The binder covers a mostly helical surface of the flagellar protein FliT from Clostridium chromiireducens, where a small hydrophobic patch lies beside an acidic loop and a spread of glutamates, lysines and arginines. Everything said here about binding is a prediction drawn from modeled structures, with neither structures nor outcomes measured.

The target sequence: MNEKLKSYLEDFKKCTIEMIEDLEKDDLDNFEAGLNRRQQIIEKISELNFDKNEFKEICKQLDVETFDNELNKRTKDEKDKLRQKILNLKKSQSANTVYQSNTNKINIFSKKV

The starting antibody Fv: VH: DVQLQESGPSLVKPSQTLSLTCSVTGDSVSNRLYSWIRKFPGNRLEYMGYVRRNGETYYNPSLKSRISITRDTSKNQYYLDLNSVTTEDTATYYCANGYGSYWGQGTLVTVSA VL: DIVLTQSPATLSVTPGNSVSLSCRASQSIEKSLHWYQQKSHESPRLLIKYAYIRVSGIPSRFSGSGSGTDFTLSINSVETEDFGMYFCQQSSEEPVTFGGGTKLEIK

Co-folded model of the target and the binder:
Amino acid sequence: MNEKLKSYLEDFKKCTIEMIEDLEKDDLDNFEAGLNRRQQIIEKISELNFDKNEFKEICKQLDVETFDNELNKRTKDEKDKLRQKILNLKKSQSANTVYQSNTNKINIFSKKV
Amino acid sequence: DVQLQESGPSLVKPSQTLSLTCSVTGDSVSNRLYSWIRKFPGNRLEYMGYVRRNGETYYNPSLKSRISITRDTSKNQYYLDLNSVTTEDTATYYCANGYGSYWGQGTLVTVSA
Amino acid sequence: DIVLTQSPATLSVTPGNSVSLSCRASQSIEKSLHWYQQKSHESPRLLIKYAYIRVSGIPSRFSGSGSGTDFTLSINSVETEDFGMYFCQQSSEEPVTFGGGTKLEIK
Repeated sequence: MNEKLKSYLEDFKKCTIEMIEDLEKDDLDNFEAGLNRRQQIIEKISELNFDKNEFKEICKQLDVETFDNELNKRTKDEKDKLRQKILNLKKSQSANTVYQSNTNKINIFSKKV
Repeated sequence: DVQLQESGPSLVKPSQTLSLTCSVTGDSVSNRLYSWIRKFPGNRLEYMGYVRRNGETYYNPSLKSRISITRDTSKNQYYLDLNSVTTEDTATYYCANGYGSYWGQGTLVTVSA
Repeated sequence: DIVLTQSPATLSVTPGNSVSLSCRASQSIEKSLHWYQQKSHESPRLLIKYAYIRVSGIPSRFSGSGSGTDFTLSINSVETEDFGMYFCQQSSEEPVTFGGGTKLEIK
């Protein structure tokens, strides 16, 4: 078992859970810090040599996909709520769009690149 | 560290408005989501609603527009108003951060003639 | 609204024995299930978040399991300070809802 890979995936899981909690608490500052920290962890993992099957096994053991999917769902729900508010405000001609603010690349371990 | 303290009357007559104050220390009331939760006799908990960082509110549909949550950022407080109370609104009322990350001490409000 | 059904309503146990508390959701909430303890005259305290993640400072005798609709809080070797009310809470959908509670009492 690649211990460095496992350690980074544990950090990734912790960060992901914290970001889900940040959305539930409406803590946008910590959420943005989480996005950066998650990206840094992804970059560290990308520098490792590891077997694809080893990676999937560790992710399964840690439930990484479960929490990553939950974060993606909640982020999409927030984006959809904001989109609906912007659509409702179009009649007033004063909508400022922050549509893109929380949609940066929350993507780990996409299947194929 | 965030601390929450409820204050207000312990006795309210039927048909009146129940009004409670939550004083927040260790955080700004405009930085996060703050909520009200109540516990009925018999230990049933009900999530009543919240005010978000941006001032938007959510109210549990079970309260049917009887509820209003407001805030005063200069006093670092947020408030609960529950209109047209009945004896069924007798409960311990808690202020909380998020969905229950931190809870106040709670204040018992009895609705009786 | 998502209904959480806790069972049993009351659980009597001799200190030192182990117990399991059940929470069942009316629809899948995946792992968005949290456990709270409330002792007499205290505010609720979060024990377990996301079905099985123990909150920092919570004794290791508390553990959680489950996913989807069926969840369990286990307390190994119950201590006298563990008696009180236990509530589950779901955060999968608004409104956030709670179970009816399980009272853990001395046998």

Numbering runs sequentially along each chain, without an antibody numbering scheme. Binder residues carry VH or VL, and the rest belong to FliT. At the outset, VL CDR-L2 lies over Ile17, Ile20 and Phe67, VH CDR-H1 and CDR-H2 meet the stretch from Lys25 to Leu28, and both chains reach Glu24. Each mutant is built on and compared with the best design so far, the incumbent, which is initially the starting Fv.

VL Ser32Lys, in CDR-L1, leaves predicted affinity about where it was. The serine only grazes Glu70 and Arg74, whereas the lysine forms a salt bridge with Glu70. It also comes close to the like charge of Lys73, and VL Lys31, VL Tyr50 and VL Ser91 lose contacts with Thr66, Ile20 and Arg74, respectively. Gains and losses seem to cancel, and the incumbent stays.

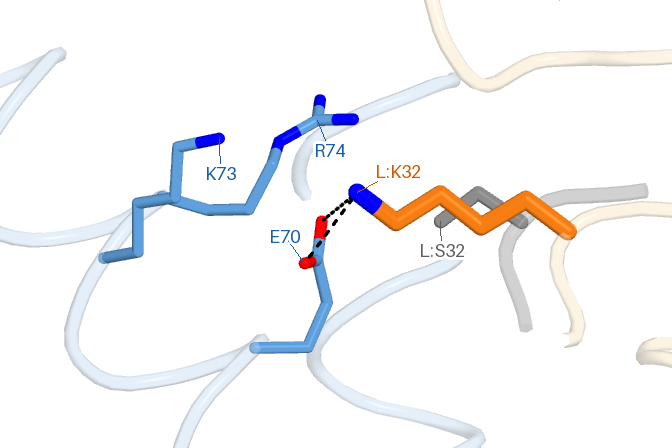
VL Ser32Lys beside Glu70, Lys73 and Arg74, with the old side chain gray, the new one orange and target residues blue. Only one of the repeated predictions is pictured each time, with dashes for its possible hydrogen bonds; some don't hold up in repeat predictions, and the text doesn't count them.

VH Ser101Ile in CDR-H3, together with VL Tyr52Leu in CDR-L2, is predicted to destabilize the complex greatly. The serine had only brushed Lys25, but the tyrosine hydrogen-bonded to Lys13 and Asp63 while resting against Phe67. Leucine cannot make those hydrogen bonds, which makes it a suspect. The mutant cannot be placed reliably on the target, however, so neither mutation can be singled out. Both are dropped.

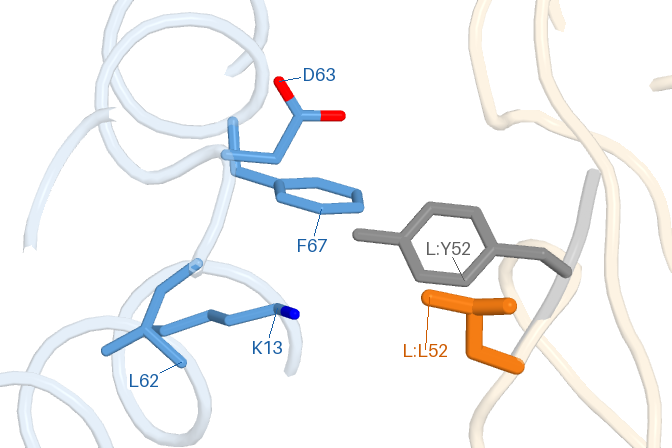
VL Tyr52Leu with Lys13, Leu62, Asp63 and Phe67.

With VH Leu33Arg, in CDR-H1, predicted affinity is essentially unchanged. The leucine lies against Lys25 and shares a main-chain hydrogen bond with it. Arginine keeps both, touches Asp26 and donates a hydrogen bond to the Glu24 backbone, while VL Ile53 loses contact with Ile17. The longer side chain fits without a net benefit and is not adopted.

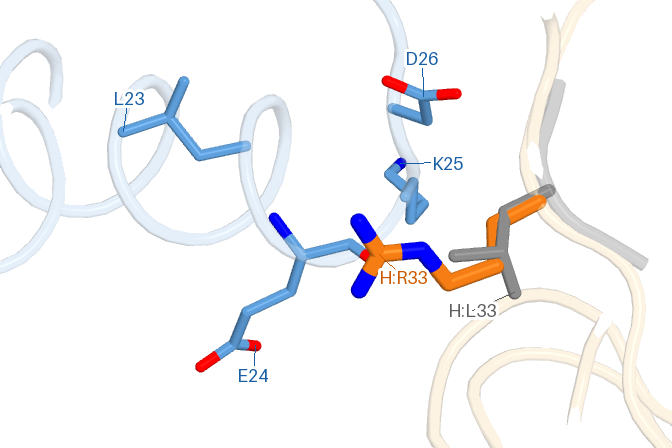
VH Leu33Arg with Leu23, Glu24, Lys25 and Asp26.

Predicted affinity falls sharply with VH Gly98Val, in CDR-H3. The glycine sits just within reach of Glu24 and Lys25, and the valine mutant has no dependable bound pose. Perhaps there is no room for a branched side chain, or the loop needs a backbone conformation that only glycine takes easily. Glycine stays.

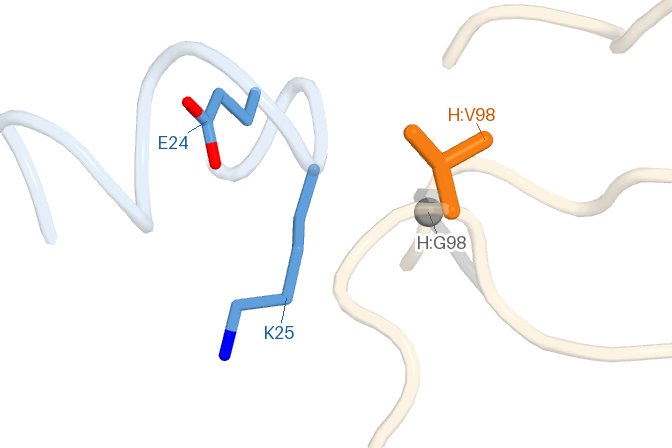
VH Gly98Val laid onto the earlier design's pose, near Glu24 and Lys25.

VH Ser30Gly in CDR-H1 and VH Glu56Asp in CDR-H2 are together expected to enhance affinity. Neither serine nor glycine at VH 30 makes a lasting target contact. The shorter aspartate keeps the glutamate's salt bridge with Lys85 but no longer packs against that lysine. The contacts do not explain the gain, and either mutation could be responsible. This mutant becomes the incumbent.

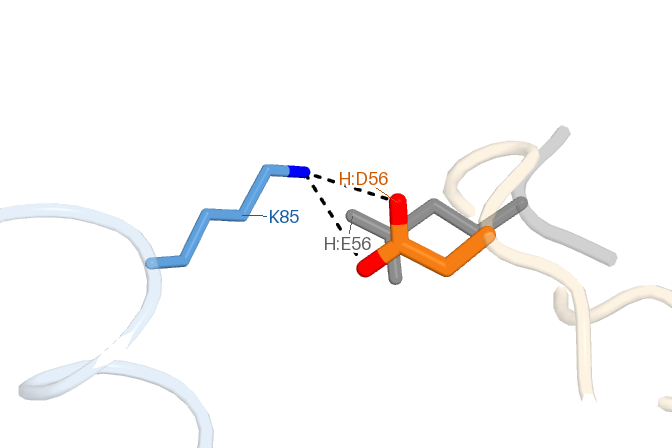
VH Glu56Asp with Lys85.

VH Asn54Asp, also in CDR-H2, makes no appreciable difference to predicted affinity. The asparagine hardly meets Lys85, and the aspartate forms a salt bridge with it. Since VH Asp56 already pairs with that lysine, another carboxylate may add too little to repay the cost of shedding water. The mutation is set aside.

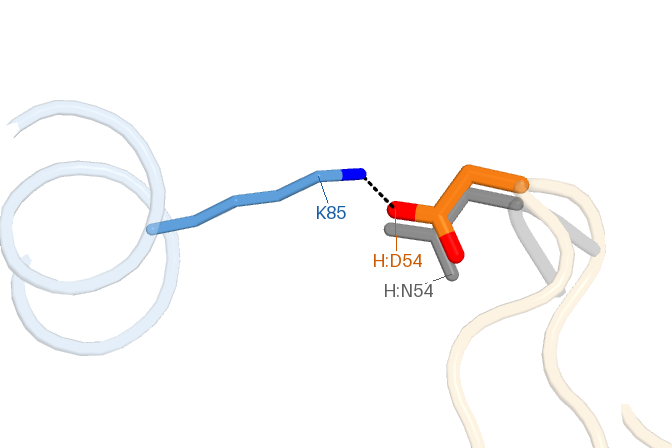
VH Asn54Asp with Lys85.

For VL Ser32Glu, in CDR-L1, predicted affinity is much lower. Where the serine made only glancing contact, the glutamate forms a salt bridge with Arg74, but it also presses against Glu70 and approaches Glu24. VL Ser91 meanwhile loses a hydrogen bond to Arg74. Repulsion among the carboxylates probably outweighs the new ion pair, which would fit lysine being tolerated here. The incumbent keeps its serine.

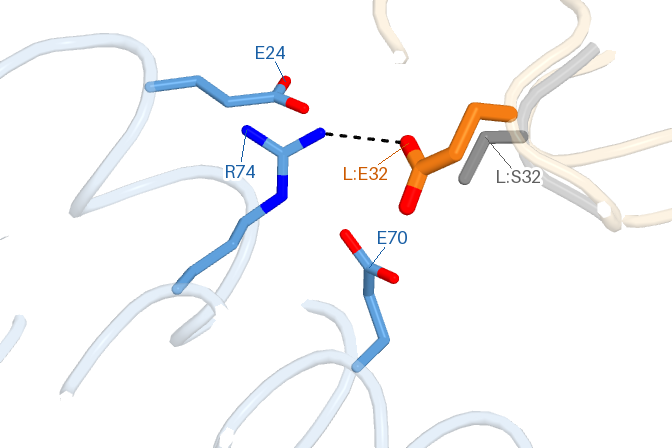
VL Ser32Glu among Glu24, Glu70 and Arg74.

Combining VH Tyr50Glu in CDR-H2 with VL Tyr50Thr in CDR-L2 is expected to reduce affinity severely. The VH tyrosine only skimmed Lys81, whereas the VL tyrosine covered Ile17, Ile20, Glu21 and Phe67 and hydrogen-bonded to Glu24. Threonine is probably too small to span that patch. With no trustworthy pose, though, the VH mutation cannot be cleared, and neither is kept.

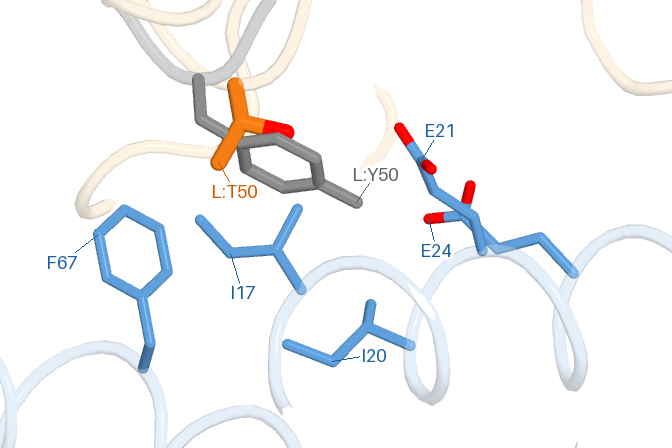
VL Tyr50Thr laid onto the earlier design's pose, with Ile17, Ile20, Glu21, Glu24 and Phe67.

VL Tyr52Ile, alone in CDR-L2, is predicted to destabilize the complex strongly. The tyrosine's hydrogen bonds to Lys13 and Asp63 disappear, as does its packing against Phe67, and the isoleucine scarcely reaches the target. This position appears to need a long aromatic side chain with a polar tip, so leucine here could also account for the earlier double mutant's loss. Tyrosine is retained.

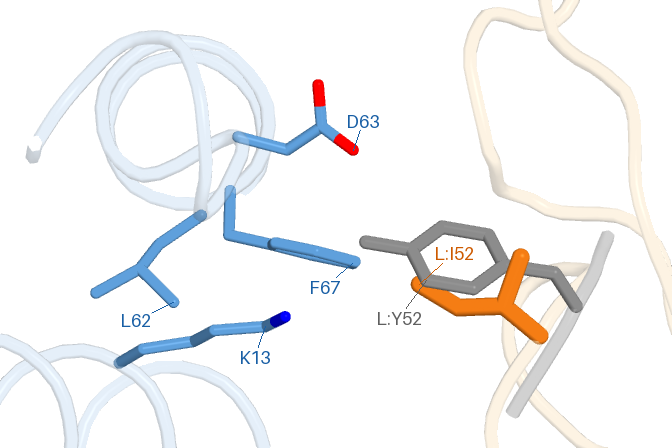
VL Tyr52Ile with Lys13, Leu62, Asp63 and Phe67.

When VH Tyr99Leu in CDR-H3 is paired with VL Ile53Phe in CDR-L2, predicted affinity falls. Leucine still lies against Glu24, phenylalanine extends the isoleucine's contact with Ile17 to Lys14, and VH Ser101 gains a hydrogen bond to Glu21. However, framework residue VL Lys49 no longer packs against Glu21, and VL Ser92 loses a backbone hydrogen bond to Lys73 that the incumbent makes. The pair may shift how the Fv sits, with blame unresolved, and the incumbent stands.

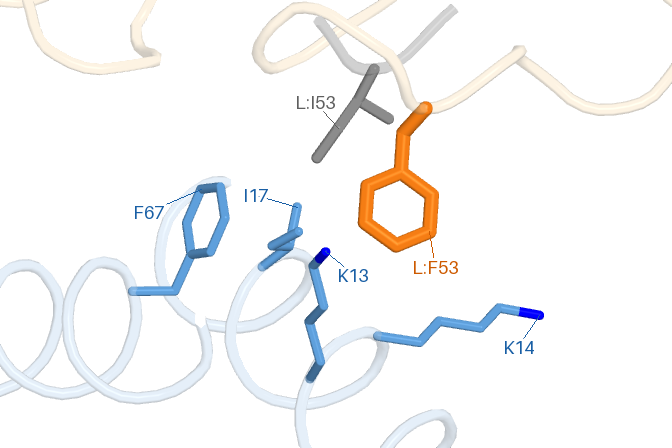
VL Ile53Phe with Lys13, Lys14, Ile17 and Phe67.

The CDR-H1 pair VH Asn31Lys and VH Leu33Lys is predicted to stabilize the complex. VH Lys31, like the asparagine, only brushes Asp26. VH Lys33 keeps the leucine's contacts with Lys25 and Asp26 and adds a hydrogen bond to the Glu24 backbone. Arginine made that bond without benefit, so the bond alone is a weak explanation. Extra positive charge near the acidic loop may help, but neither lysine can be credited separately. Both pass into the new incumbent.

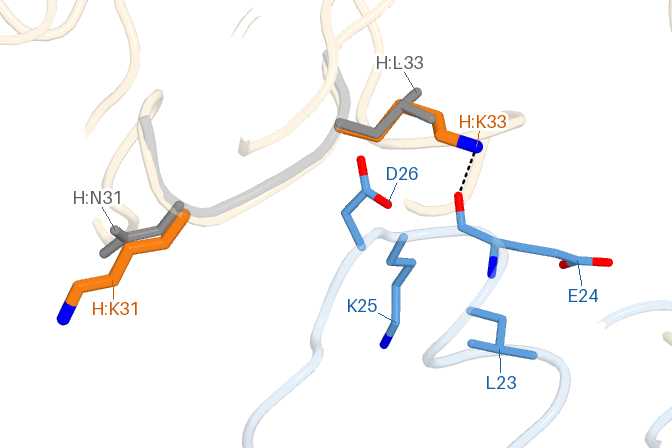
VH Leu33Lys and VH Asn31Lys with Leu23, Glu24, Lys25 and Asp26.

Predicted affinity rises with VL Tyr50Trp, in CDR-L2. Tryptophan preserves the tyrosine's packing against Ile17, Ile20, Glu21 and Phe67 and extends it to Glu24, while its hydrogen bond goes to Glu21 instead of Glu24. VL Ser92 also gains a hydrogen bond to Lys73. The broader indole probably covers the hydrophobic patch more fully while still offering a donor to its acidic rim. This mutant takes over as incumbent.

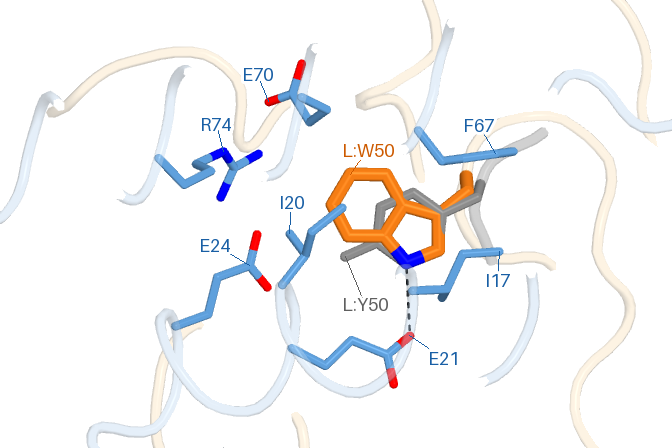
VL Tyr50Trp with Ile17, Ile20, Glu21, Glu24, Phe67, Glu70 and Arg74.

VL Ser32Val in CDR-L1, with VL Ser91Asn in CDR-L3, is expected to leave affinity much the same. In the incumbent, VL Ser32 now hydrogen-bonds to Glu70 and Arg74, and valine gives that up. The asparagine keeps VL Ser91's bond to Glu24 and its backbone bond to Arg74, losing the side-chain bond to that arginine. The lost bonds may be worth little, unless the mutations offset each other. Both serines remain.

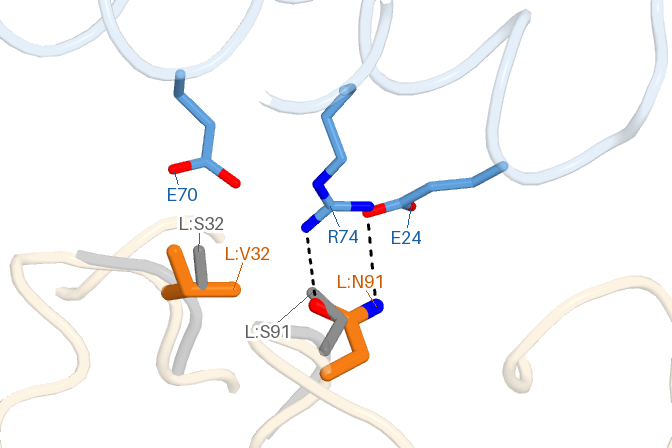
VL Ser91Asn and VL Ser32Val with Glu24, Glu70 and Arg74.

VH Arg52Trp in CDR-H2 and VH Tyr99Phe in CDR-H3 together bring a steep fall in predicted affinity. Tryptophan still touches Asp26 but forfeits the arginine's salt bridges to Asp26 and Glu78, and packing by VH Arg32 and VH Lys33 against the target is lost. In return, the like charge near Lys81 is gone, VH Arg53 pairs with Asp26, and phenylalanine spreads from Glu24 to Glu21 and Lys25. The missing arginine is the likelier cause, though it is not tested alone. The mutant is discarded.

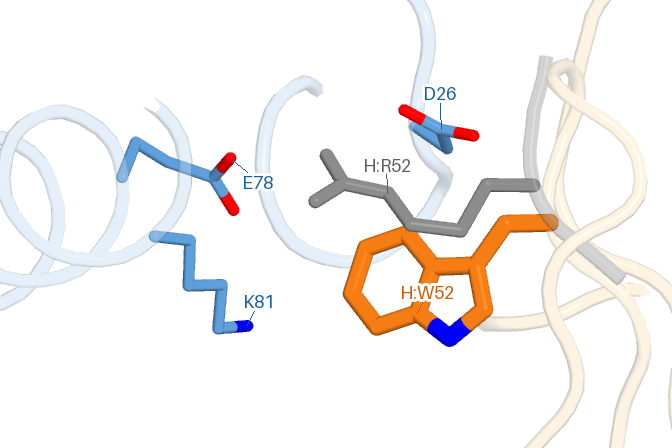
VH Arg52Trp with Asp26, Glu78 and Lys81.

Predicted affinity holds about steady with VH Arg32Gly and VH Lys33Leu, both in CDR-H1. Glycine gives up the arginine's packing and salt bridge with Asp27. Leucine loses the bond to the Glu24 backbone but keeps the main-chain bond to Lys25 and the contacts with Lys25 and Asp26. VL Ser92 also loses a bond to Lys73. The contacts do not explain this tolerance, but it cautions against crediting VH Lys33 for the earlier gain. The incumbent is unchanged.

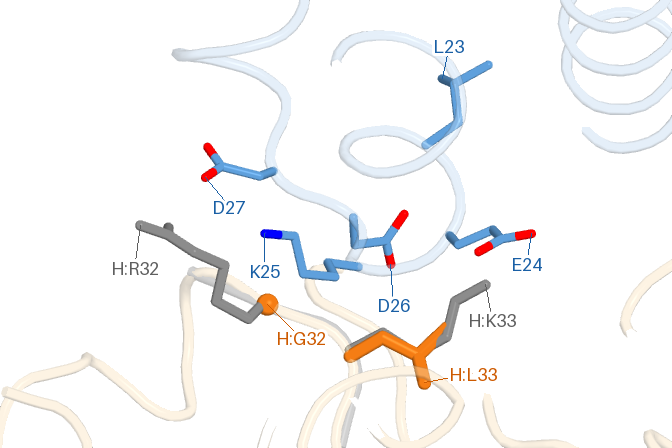
VH Lys33Leu and VH Arg32Gly with Leu23, Glu24, Lys25, Asp26 and Asp27.

VH Tyr99Arg in CDR-H3, combined with VL Trp50Tyr in CDR-L2, is expected to reduce affinity. Arginine replaces packing against Glu24 with salt bridges to Glu21 and Glu24. The restored tyrosine hydrogen-bonds to Glu24 but no longer packs against it, and VL Ser32 and VL Ser92 lose bonds to Glu70 and Lys73, respectively. Undoing the tryptophan could explain the decline by itself, leaving the arginine's effect uncertain. Neither mutation is carried forward.

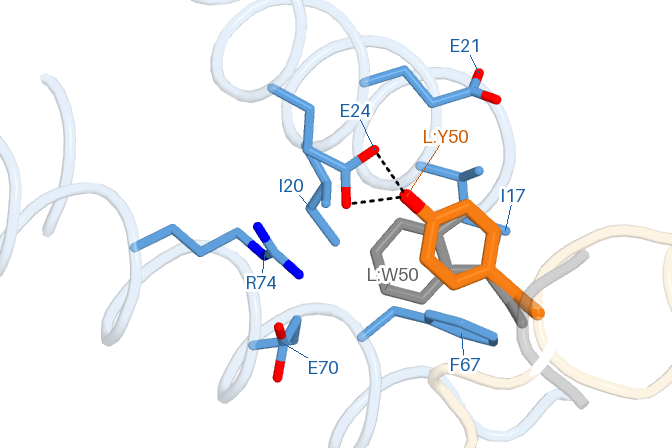
VL Trp50Tyr with Ile17, Ile20, Glu21, Glu24, Phe67, Glu70 and Arg74.

The best design overall carries VH Ser30Gly, VH Asn31Lys, VH Leu33Lys, VH Glu56Asp and VL Tyr50Trp. Its predicted affinity is far higher than that of the starting Fv, and its interface is modeled with confidence.

Its sequence: VH: DVQLQESGPSLVKPSQTLSLTCSVTGDSVGKRKYSWIRKFPGNRLEYMGYVRRNGDTYYNPSLKSRISITRDTSKNQYYLDLNSVTTEDTATYYCANGYGSYWGQGTLVTVSA VL: DIVLTQSPATLSVTPGNSVSLSCRASQSIEKSLHWYQQKSHESPRLLIKWAYIRVSGIPSRFSGSGSGTDFTLSINSVETEDFGMYFCQQSSEEPVTFGGGTKLEIK

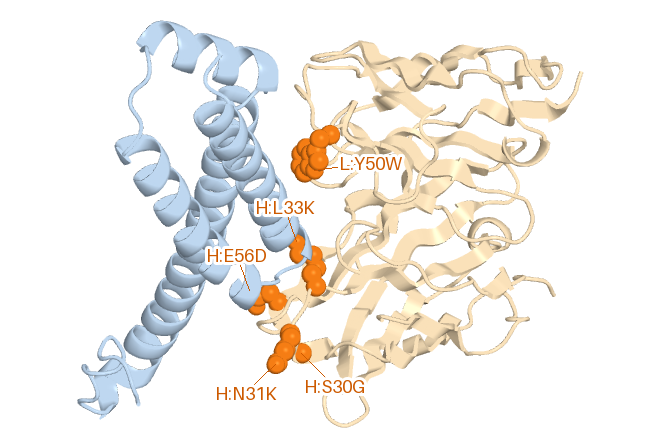
The whole final complex, with FliT pale blue, the Fv pale orange and side chains that differ from the start as orange spheres.

On this FliT surface, the predictions most clearly favor aromatic side chains in CDR-L2: tryptophan at VL 50 to cover Ile17, Ile20 and Phe67, and tyrosine at VL 52 to reach Lys13 and Asp63. They also favor keeping glycine at VH 98. On evidence from paired mutations only, they favor arginine at VH 52 for Asp26 and Glu78, lysines at VH 31 and 33 near the acidic loop, and aspartate at VH 56 facing Lys85 along with glycine at VH 30. VH 33 accepts several long side chains, all keeping its main-chain bond to Lys25.

The models argue against aliphatic replacements at VL 52, added bulk at VH 98 and an acid at VL 32, where Glu24 and Glu70 lie close. New salt bridges at VL 32 and VH 54 bring no predicted gain, so an added charge should be judged by all its neighbors as well as by the partner it finds.